# Shaping a minibinder for ribonuclease P protein component 1

The surface this binder covers on ribonuclease P protein component 1, from Methanomicrobiales, spans several strands, their neighboring loops and part of a helix. It mixes hydrophobic side chains with charged ones. The binder is a helical miniprotein of 86 residues.

Target sequence: MITPQNILRHEFTGLDVRVEQAQNQYLNGISGLVAMETRNMIFIKTETEVKKVAKKGVIFRFTLPSGKRVDVTGTVLIMAPEKRISMRIKR

Starting binder: GRERAERLLREYMKYVKEGKRTLELEPFKRTARLKRELVREFGDEAADVLDDAFEAVMGLKGVDEAAIEAIKQKALRSLRRVLRAQ

Co-folded model of the target and the binder:
């Protein structure tokens, strides 16, 4: 079960997402479902298109299946998602 | 080997196209699963080929069948180079 505490270890495809803050203000408020994630990008499926949004410099708000909202600074997501999901992040 | 990697890439491109055409979530979930399989089996450089192809398709204005076919063929050539270098 995905939670705010373990979100970084989960695949994001299909997760509800909104761009809360981006240096490029035309990206602010883009929302939809995560279509694909690469090392440097999150692709967001809207009703009309798939938008490419860089992870760097962006704050993403994810809405989890529970309804909880989690803000994630995109910089902490800059890695291959396959690697991030398989890592055990414990210290 | 090579035959399986190319089969995965062709299936990936099929769902990338379907996702762009329909904007439904399921094709995108399938592309993510196929990419994960390819990374696990053939490594990160092979997955970069898939990422580049995905971005190229999503950058098109609509579903241009000829352009998508060209992107697929370029991706297949790139995949062959990556696998040969391993």
């Amino acid at each position: 079960m995905i939670t705010p505490q373990n979100i970084l270890r989960h695949e994001f495809t299909g997760l509800d997402v909104r761009v809360e803050q981006a240096q490029n203000q035309y990206l602010n408020g883009i929302s939809g479902l995560v279509a694909m994630e690469t090392r440097n990008m999150i692709f967001i499926k809207t009703e009309t298109e798939v938008k490419k949004v860089a992870k760097k410099g962006v704050i993403f708000r994810f809405t989890l299946p529970s309804g909880k909202r989690v803000d994630v600074t995109g910089t902490v997501l800059i890695m291959a998602p396959e690697k991030r999901i398989s890592m055990r992040i414990k210290r | 080997g090579r035959e399986r990697a190319e089969r995965l890439l062709r299936e990936y491109m099929k769902y990338v196209k379907e996702g762009k055409r329909t904007l439904e979530l399921e094709p995108f979930k399938r592309t993510a699963r196929l990419k994960r399989e390819l990374v696990r089996e053939f490594g990160d450089e092979a997955a970069d080929v898939l990422d580049d192809a995905f971005e190229a398709v999503m950058g098109l204005k609509g579903v241009d069948e000829a352009a998508i076919e060209a992107i697929k063929q370029k991706a297949l050539r790139s995949l062959r180079r990556v696998l040969r270098a391993q």

All structures and binding outcomes here come from computation, not measurement. Each variant is built on, and compared with, the best design so far, called the parent sequence.

## 1. D44→L

Binder D44, in helix 3, has no stable contact with the target. D44→L may make the binder more potent than the parent sequence, the prediction suggests, and it is kept.

The binder shifts, and leucine rests against target E82, K83 and S86. Removing a negative charge near E82 may help, as may covering the carbon-rich parts of these side chains.

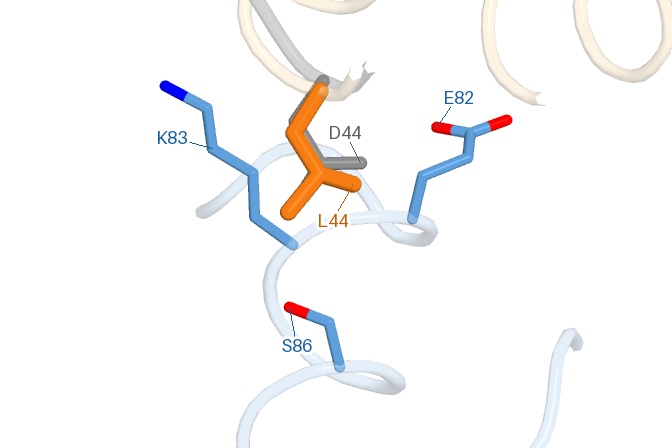
D44→L near target E82, K83 and S86 (blue), with the old side chain gray, the new one orange and the old binder overlaid on the new pose. Each close-up shows one of several predicted models, with close polar atoms joined by dashes; a bond that most other predictions lack is treated as absent in the text.

## 2. D48→W + F54→I

In helix 3, binder D48 forms a salt bridge with target K83, while F54 lies against target M36, T38 and F43. This variant's predicted engagement with the target fades sharply.

Tryptophan trades the salt bridge for contact with target R39, and isoleucine reaches only M36. Either the lost charge pair or the missing aromatic ring could be responsible.

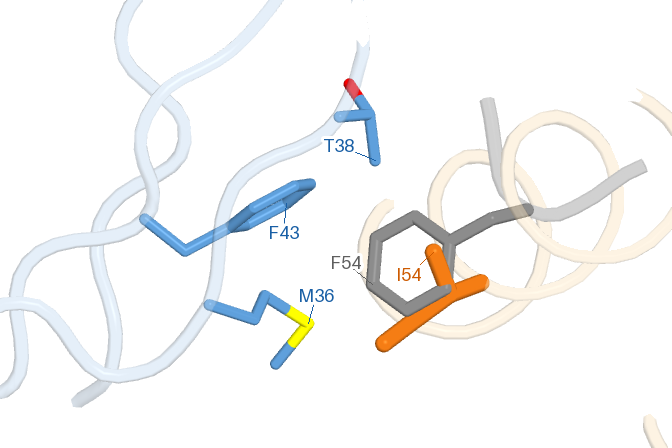
F54→I beside target M36, T38 and F43.

## 3. K35→R

Binder K35, in helix 2, pairs with target E82 and hydrogen-bonds to the backbone of target E37. Incorporating K35→R is expected to leave affinity about the same, so the parent sequence stands.

In a shifted pose, arginine gives up the hydrogen bond and touches target P81. The salt bridge survives, which may explain the even trade.

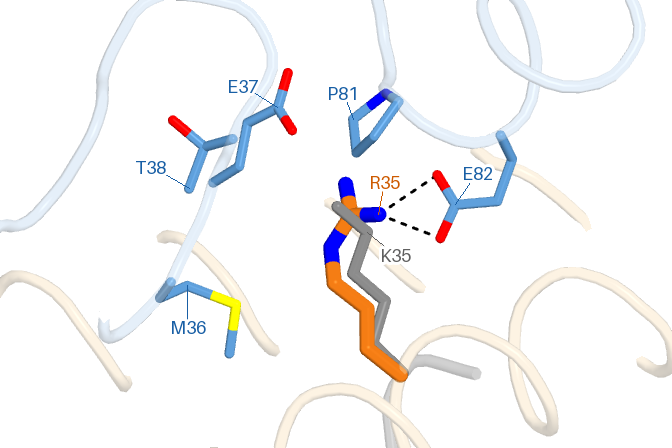
K35→R among target E37, P81 and E82.

## 4. L23→G + F54→I

Binder loop residue L23 shares a backbone hydrogen bond with target V50, and F54 covers target M36, T38 and F43. The bottom line on this pair is poorer predicted binding.

Glycine's backbone bonds to target K45 instead, and isoleucine again keeps only M36. Thinner packing is a plausible cause, though a more flexible loop could also contribute.

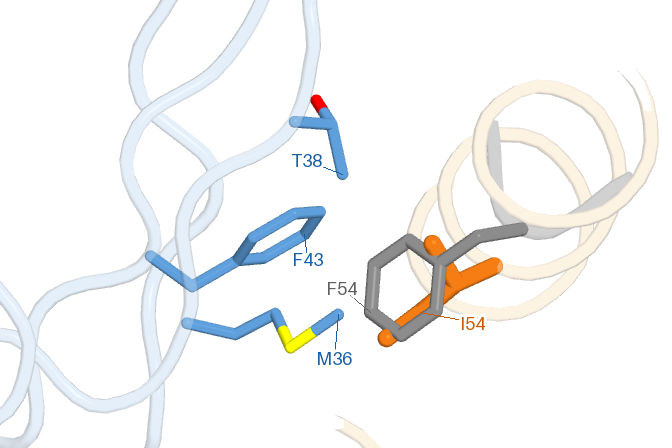
F54→I facing target M36, T38 and F43.

## 5. L44→I + D51→L

Binder L44 touches target E82, K83 and S86. Farther along helix 3, D51 meets target T38 and hydrogen-bonds to the backbone of R39, close to the like-charged E82. For this binder, the pair hinders modelled binding.

The pose moves, leaving I44 without a lasting contact, while L51 leans on target M36 and T38. Leucine's side chain cannot hydrogen-bond, and its packing may be too little to repay the losses at both positions.

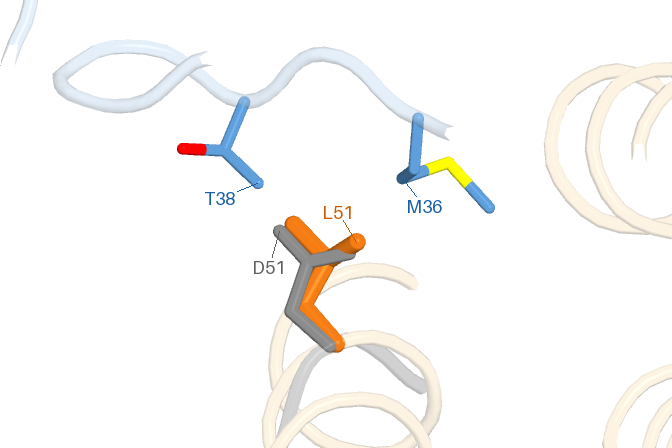
D51→L near target M36 and T38, with the old binder overlaid on the new pose.

## 6. E55→V

Binder E55, in helix 3, hydrogen-bonds to target T38 and N40 and touches M41. E55→V is predicted to leave the binder about as potent as the parent sequence, and it is not kept.

The binder shifts and valine meets target F43. Hydrophobic contact appears to compensate for the lost hydrogen bonds.

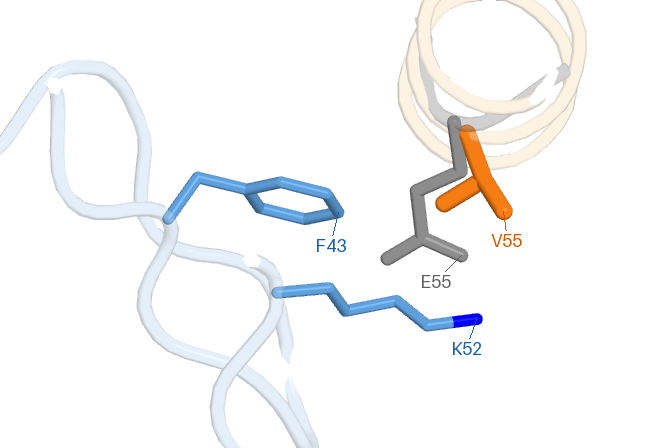
E55→V near target F43 and K52, with the old binder overlaid on the new pose.

## 7. L25→M + E55→K

Binder L25, in helix 2, sits against target A35 and K45, while E55 bonds to target T38 and N40. This variant's computed engagement intensifies, and it becomes the parent sequence.

Methionine reaches target L33 and K45, and lysine lies along target F43 and K52, despite sharing K52's charge. The pose also shifts, bringing binder Y12 onto target M36 and taking binder L44 off target E82. Long, flexible side chains may suit these strands, but neither substitution can be credited alone.

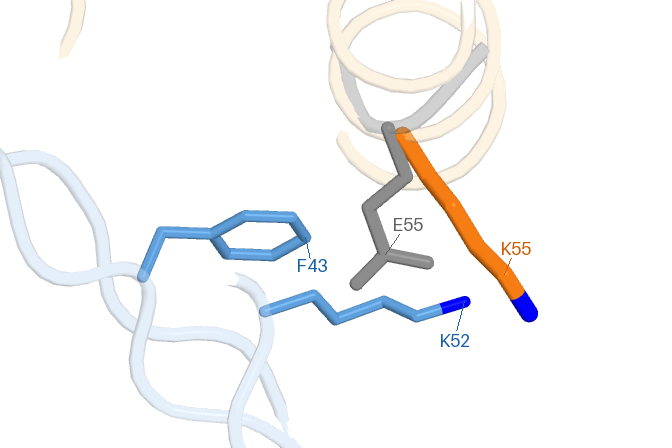
E55→K near target F43 and K52, with the old binder overlaid on the new pose.

## 8. T31→A + K35→R

In helix 2, binder T31 only grazes target M36, and K35 bonds to target E82 and the E37 backbone. Incorporating both substitutions is predicted to boost affinity, and both carry forward.

Alanine remains marginal to the interface, while arginine keeps the salt bridge and lies across target P81 and E82. Binder A32 gains contact with target M36, and binder D51 bonds to the target R39 backbone. Since K35→R alone is neutral in an earlier parent sequence, the gain may reflect alanine's preference for helices, the changed background or the combination.

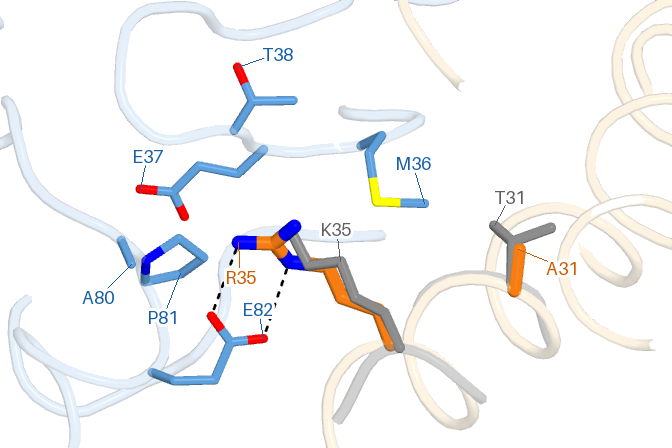
T31→A + K35→R with target M36, E37, P81 and E82.

## 9. R36→W + D48→F

Binder R36, in helix 2, forms a salt bridge with target E11 and touches E82. Binder D48 now pairs with target R39. The bottom line here is much poorer predicted binding.

Tryptophan hydrogen-bonds to target E11 and contacts E82 and I85, but phenylalanine finds no steady partner. Losing both charge pairs probably outweighs the added packing.

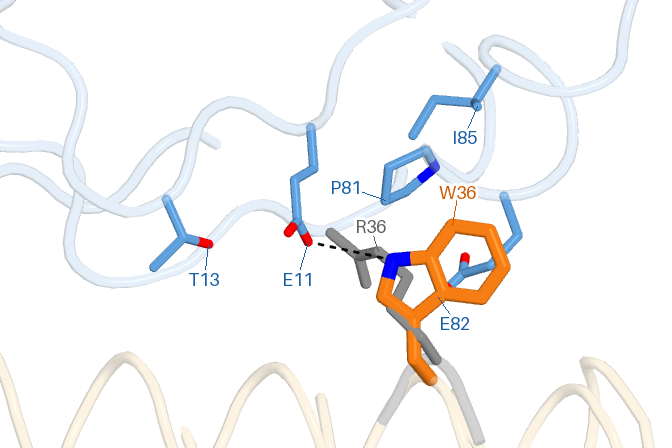
R36→W beside target E11, E82 and I85.

## 10. L23→Y + A47→M

Binder L23 nestles against target K45, T48 and E49, while A47, in helix 3, just brushes target E82. For this binder, the pair is predicted to hinder binding severely.

Tyrosine adds hydrogen bonds to the backbones of target T46 and E49, and methionine reaches target A80. Elsewhere, binder F28 leaves target V50, and binder D51 loses its hydrogen bond. Extra bulk may disturb the fit, but the contacts do not clearly explain so large a drop.

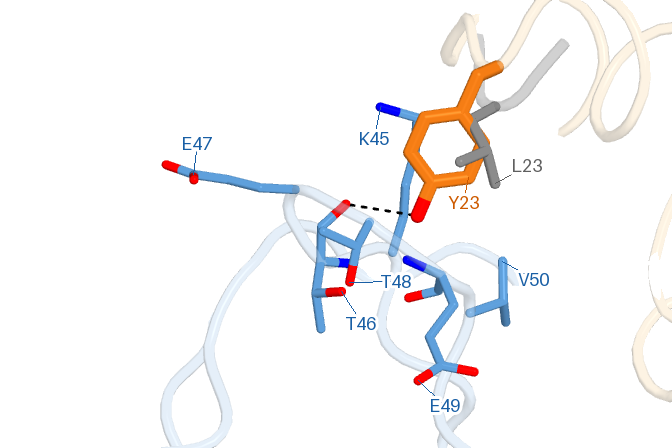
L23→Y along target residues K45 to V50.

## 11. M25→D + K55→Q

Binder M25 contacts target L33 and K45, and K55 rests on target F43. The substitutions are expected to render the binder less potent than the parent sequence.

Aspartate gains a salt bridge with target K45, and glutamine keeps F43 while bonding to T38. New polar bonds need not pay off: placing a charge against hydrophobic L33 may cost more than they return, although the two substitutions are not tested separately.

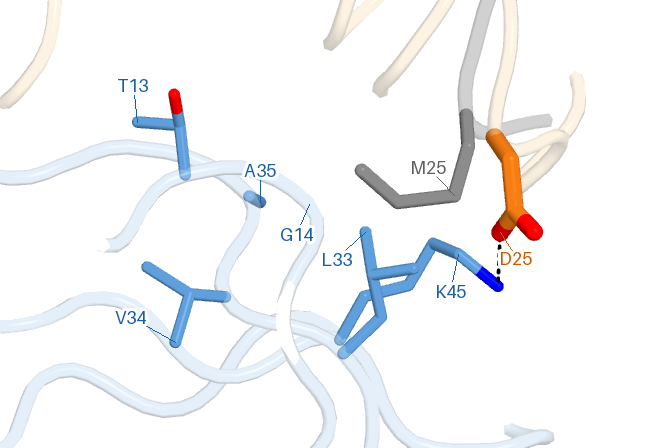
M25→D near target L33, A35 and K45.

## 12. L23→F + K55→R

Binder L23 touches target K45, T48 and E49, and K55 touches target F43. This variant's modelled engagement remains about steady, and the parent sequence is retained.

Both replacements preserve those contacts, with phenylalanine adding target E47 and arginine adding target K52. Each keeps the old side chain's general character, which may be why little changes.

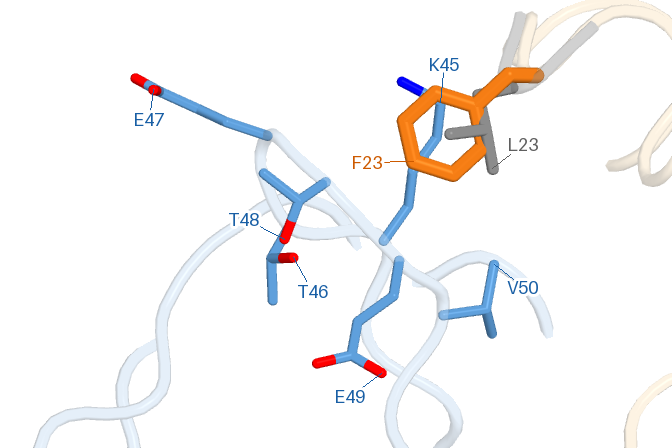
L23→F along target residues K45 to V50.

## 13. D51→P + F54→A

Binder D51 engages target T38 and the R39 backbone, while F54 sits on target M36 and F43. Incorporating this pair is predicted to reduce affinity greatly.

Proline still touches T38 but loses the hydrogen bond, and alanine makes no lasting contact. Removing the ring probably leaves a hydrophobic patch uncovered, and proline may also distort helix 3.

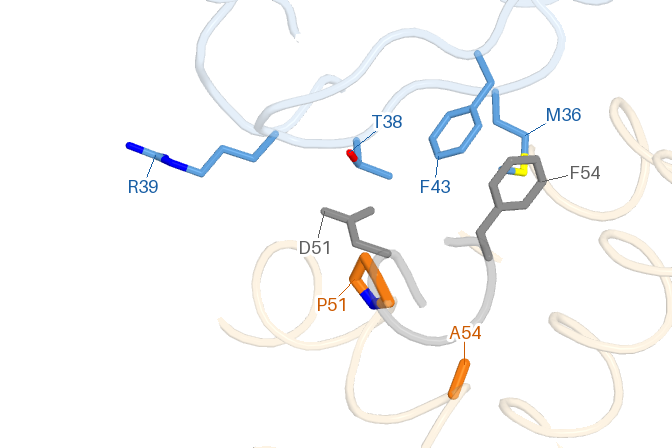
D51→P + F54→A with target M36, T38, R39 and F43.

## 14. F28→S + R36→K

Binder F28, in helix 2, fits against target A35, K45 and V50, while R36 pairs with target E11 and touches E82. The computed bottom line is far poorer binding.

Serine keeps target A35 and hydrogen-bonds to K45 but loses V50, and the nearby binder loop rearranges its bonds. Lysine retains only the E11 salt bridge. The missing ring is a likely cause, though R36→K may share the blame.

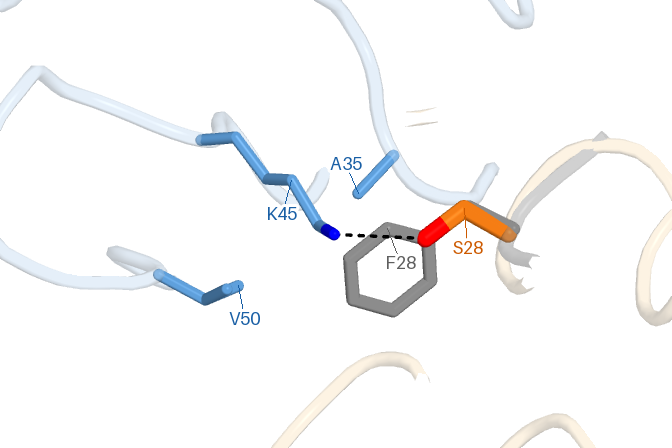
F28→S beside target A35, K45 and V50.

## 15. A32→G

Binder A32, in helix 2, touches target T13 and M36. For this binder, A32→G is predicted to be binding-neutral, and alanine stays.

Glycine only skims M36, suggesting that alanine's methyl group contributes little despite its place in the interface.

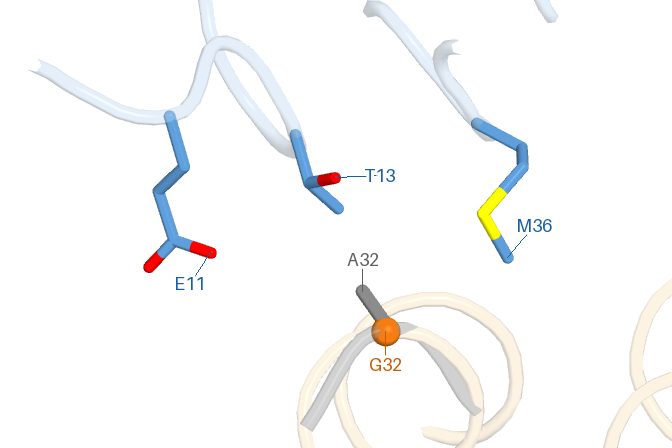
A32→G near target E11, T13 and M36.

## 16. D48→Y + D51→L

Both binder aspartates engage target R39, D48 through a salt bridge and D51 through a hydrogen bond to its backbone. By prediction, the pair may render the binder far less potent than the parent sequence.

Tyrosine turns to target A80, and leucine has no stable partner. Releasing R39 at both positions plausibly explains the loss.

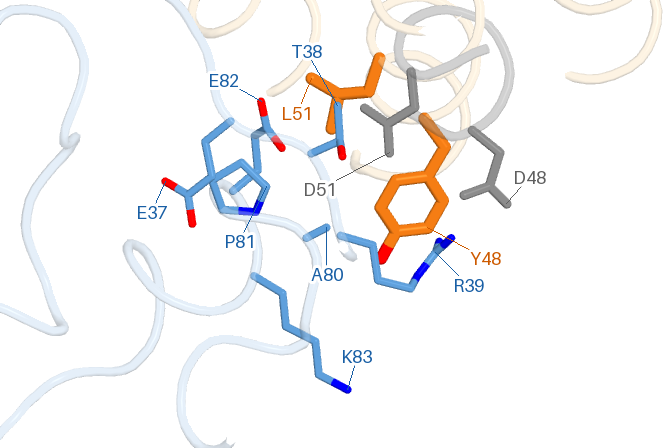
D48→Y + D51→L near target T38, R39 and A80.

## What this target wants

The best design is variant 8, which carries L25→M + T31→A + K35→R + D44→L + E55→K and is predicted to bind far better than the start.

Final binder: GRERAERLLREYMKYVKEGKRTLEMEPFKRAARLRRELVREFGLEAADVLDDAFKAVMGLKGVDEAAIEAIKQKALRSLRRVLRAQ

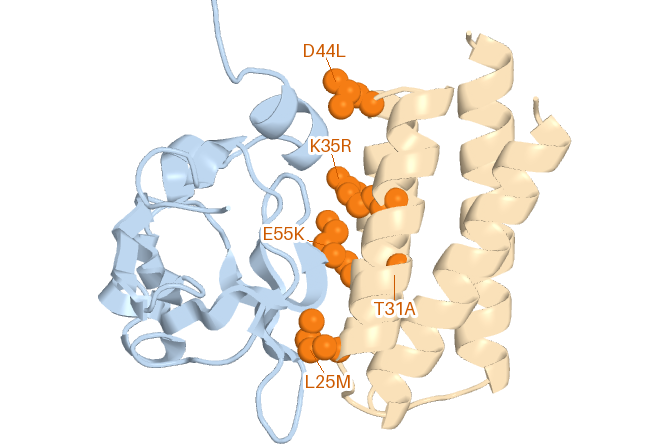
The final complex, with the target pale blue, the binder pale orange and side chains that differ from the start as orange spheres.

The predictions favor hydrophobic cover over the target's strands. Binder F28 covers target A35, K45 and V50, and binder F54 covers target M36 and F43, supported by binder Y12, L23, M25 and M58. Around this patch they favor complementary charge and hydrogen bonding: binder R35 with target E82, binder R36 with target E11, and binder D48 and D51 with target R39.

Binder positions 32 and 55 appear more forgiving. Leucine is favored over aspartate at position 44, although it has no steady target contact in the final model.

The predictions argue against shrinking the aromatic residues at binder positions 28 and 54, or swapping the charges at 36, 48 and 51 for hydrophobic groups. They also suggest caution with aspartate at 25, glycine at 23, and tyrosine at 23 alongside methionine at 47. These warnings all come from paired substitutions, so each position's share remains an inference.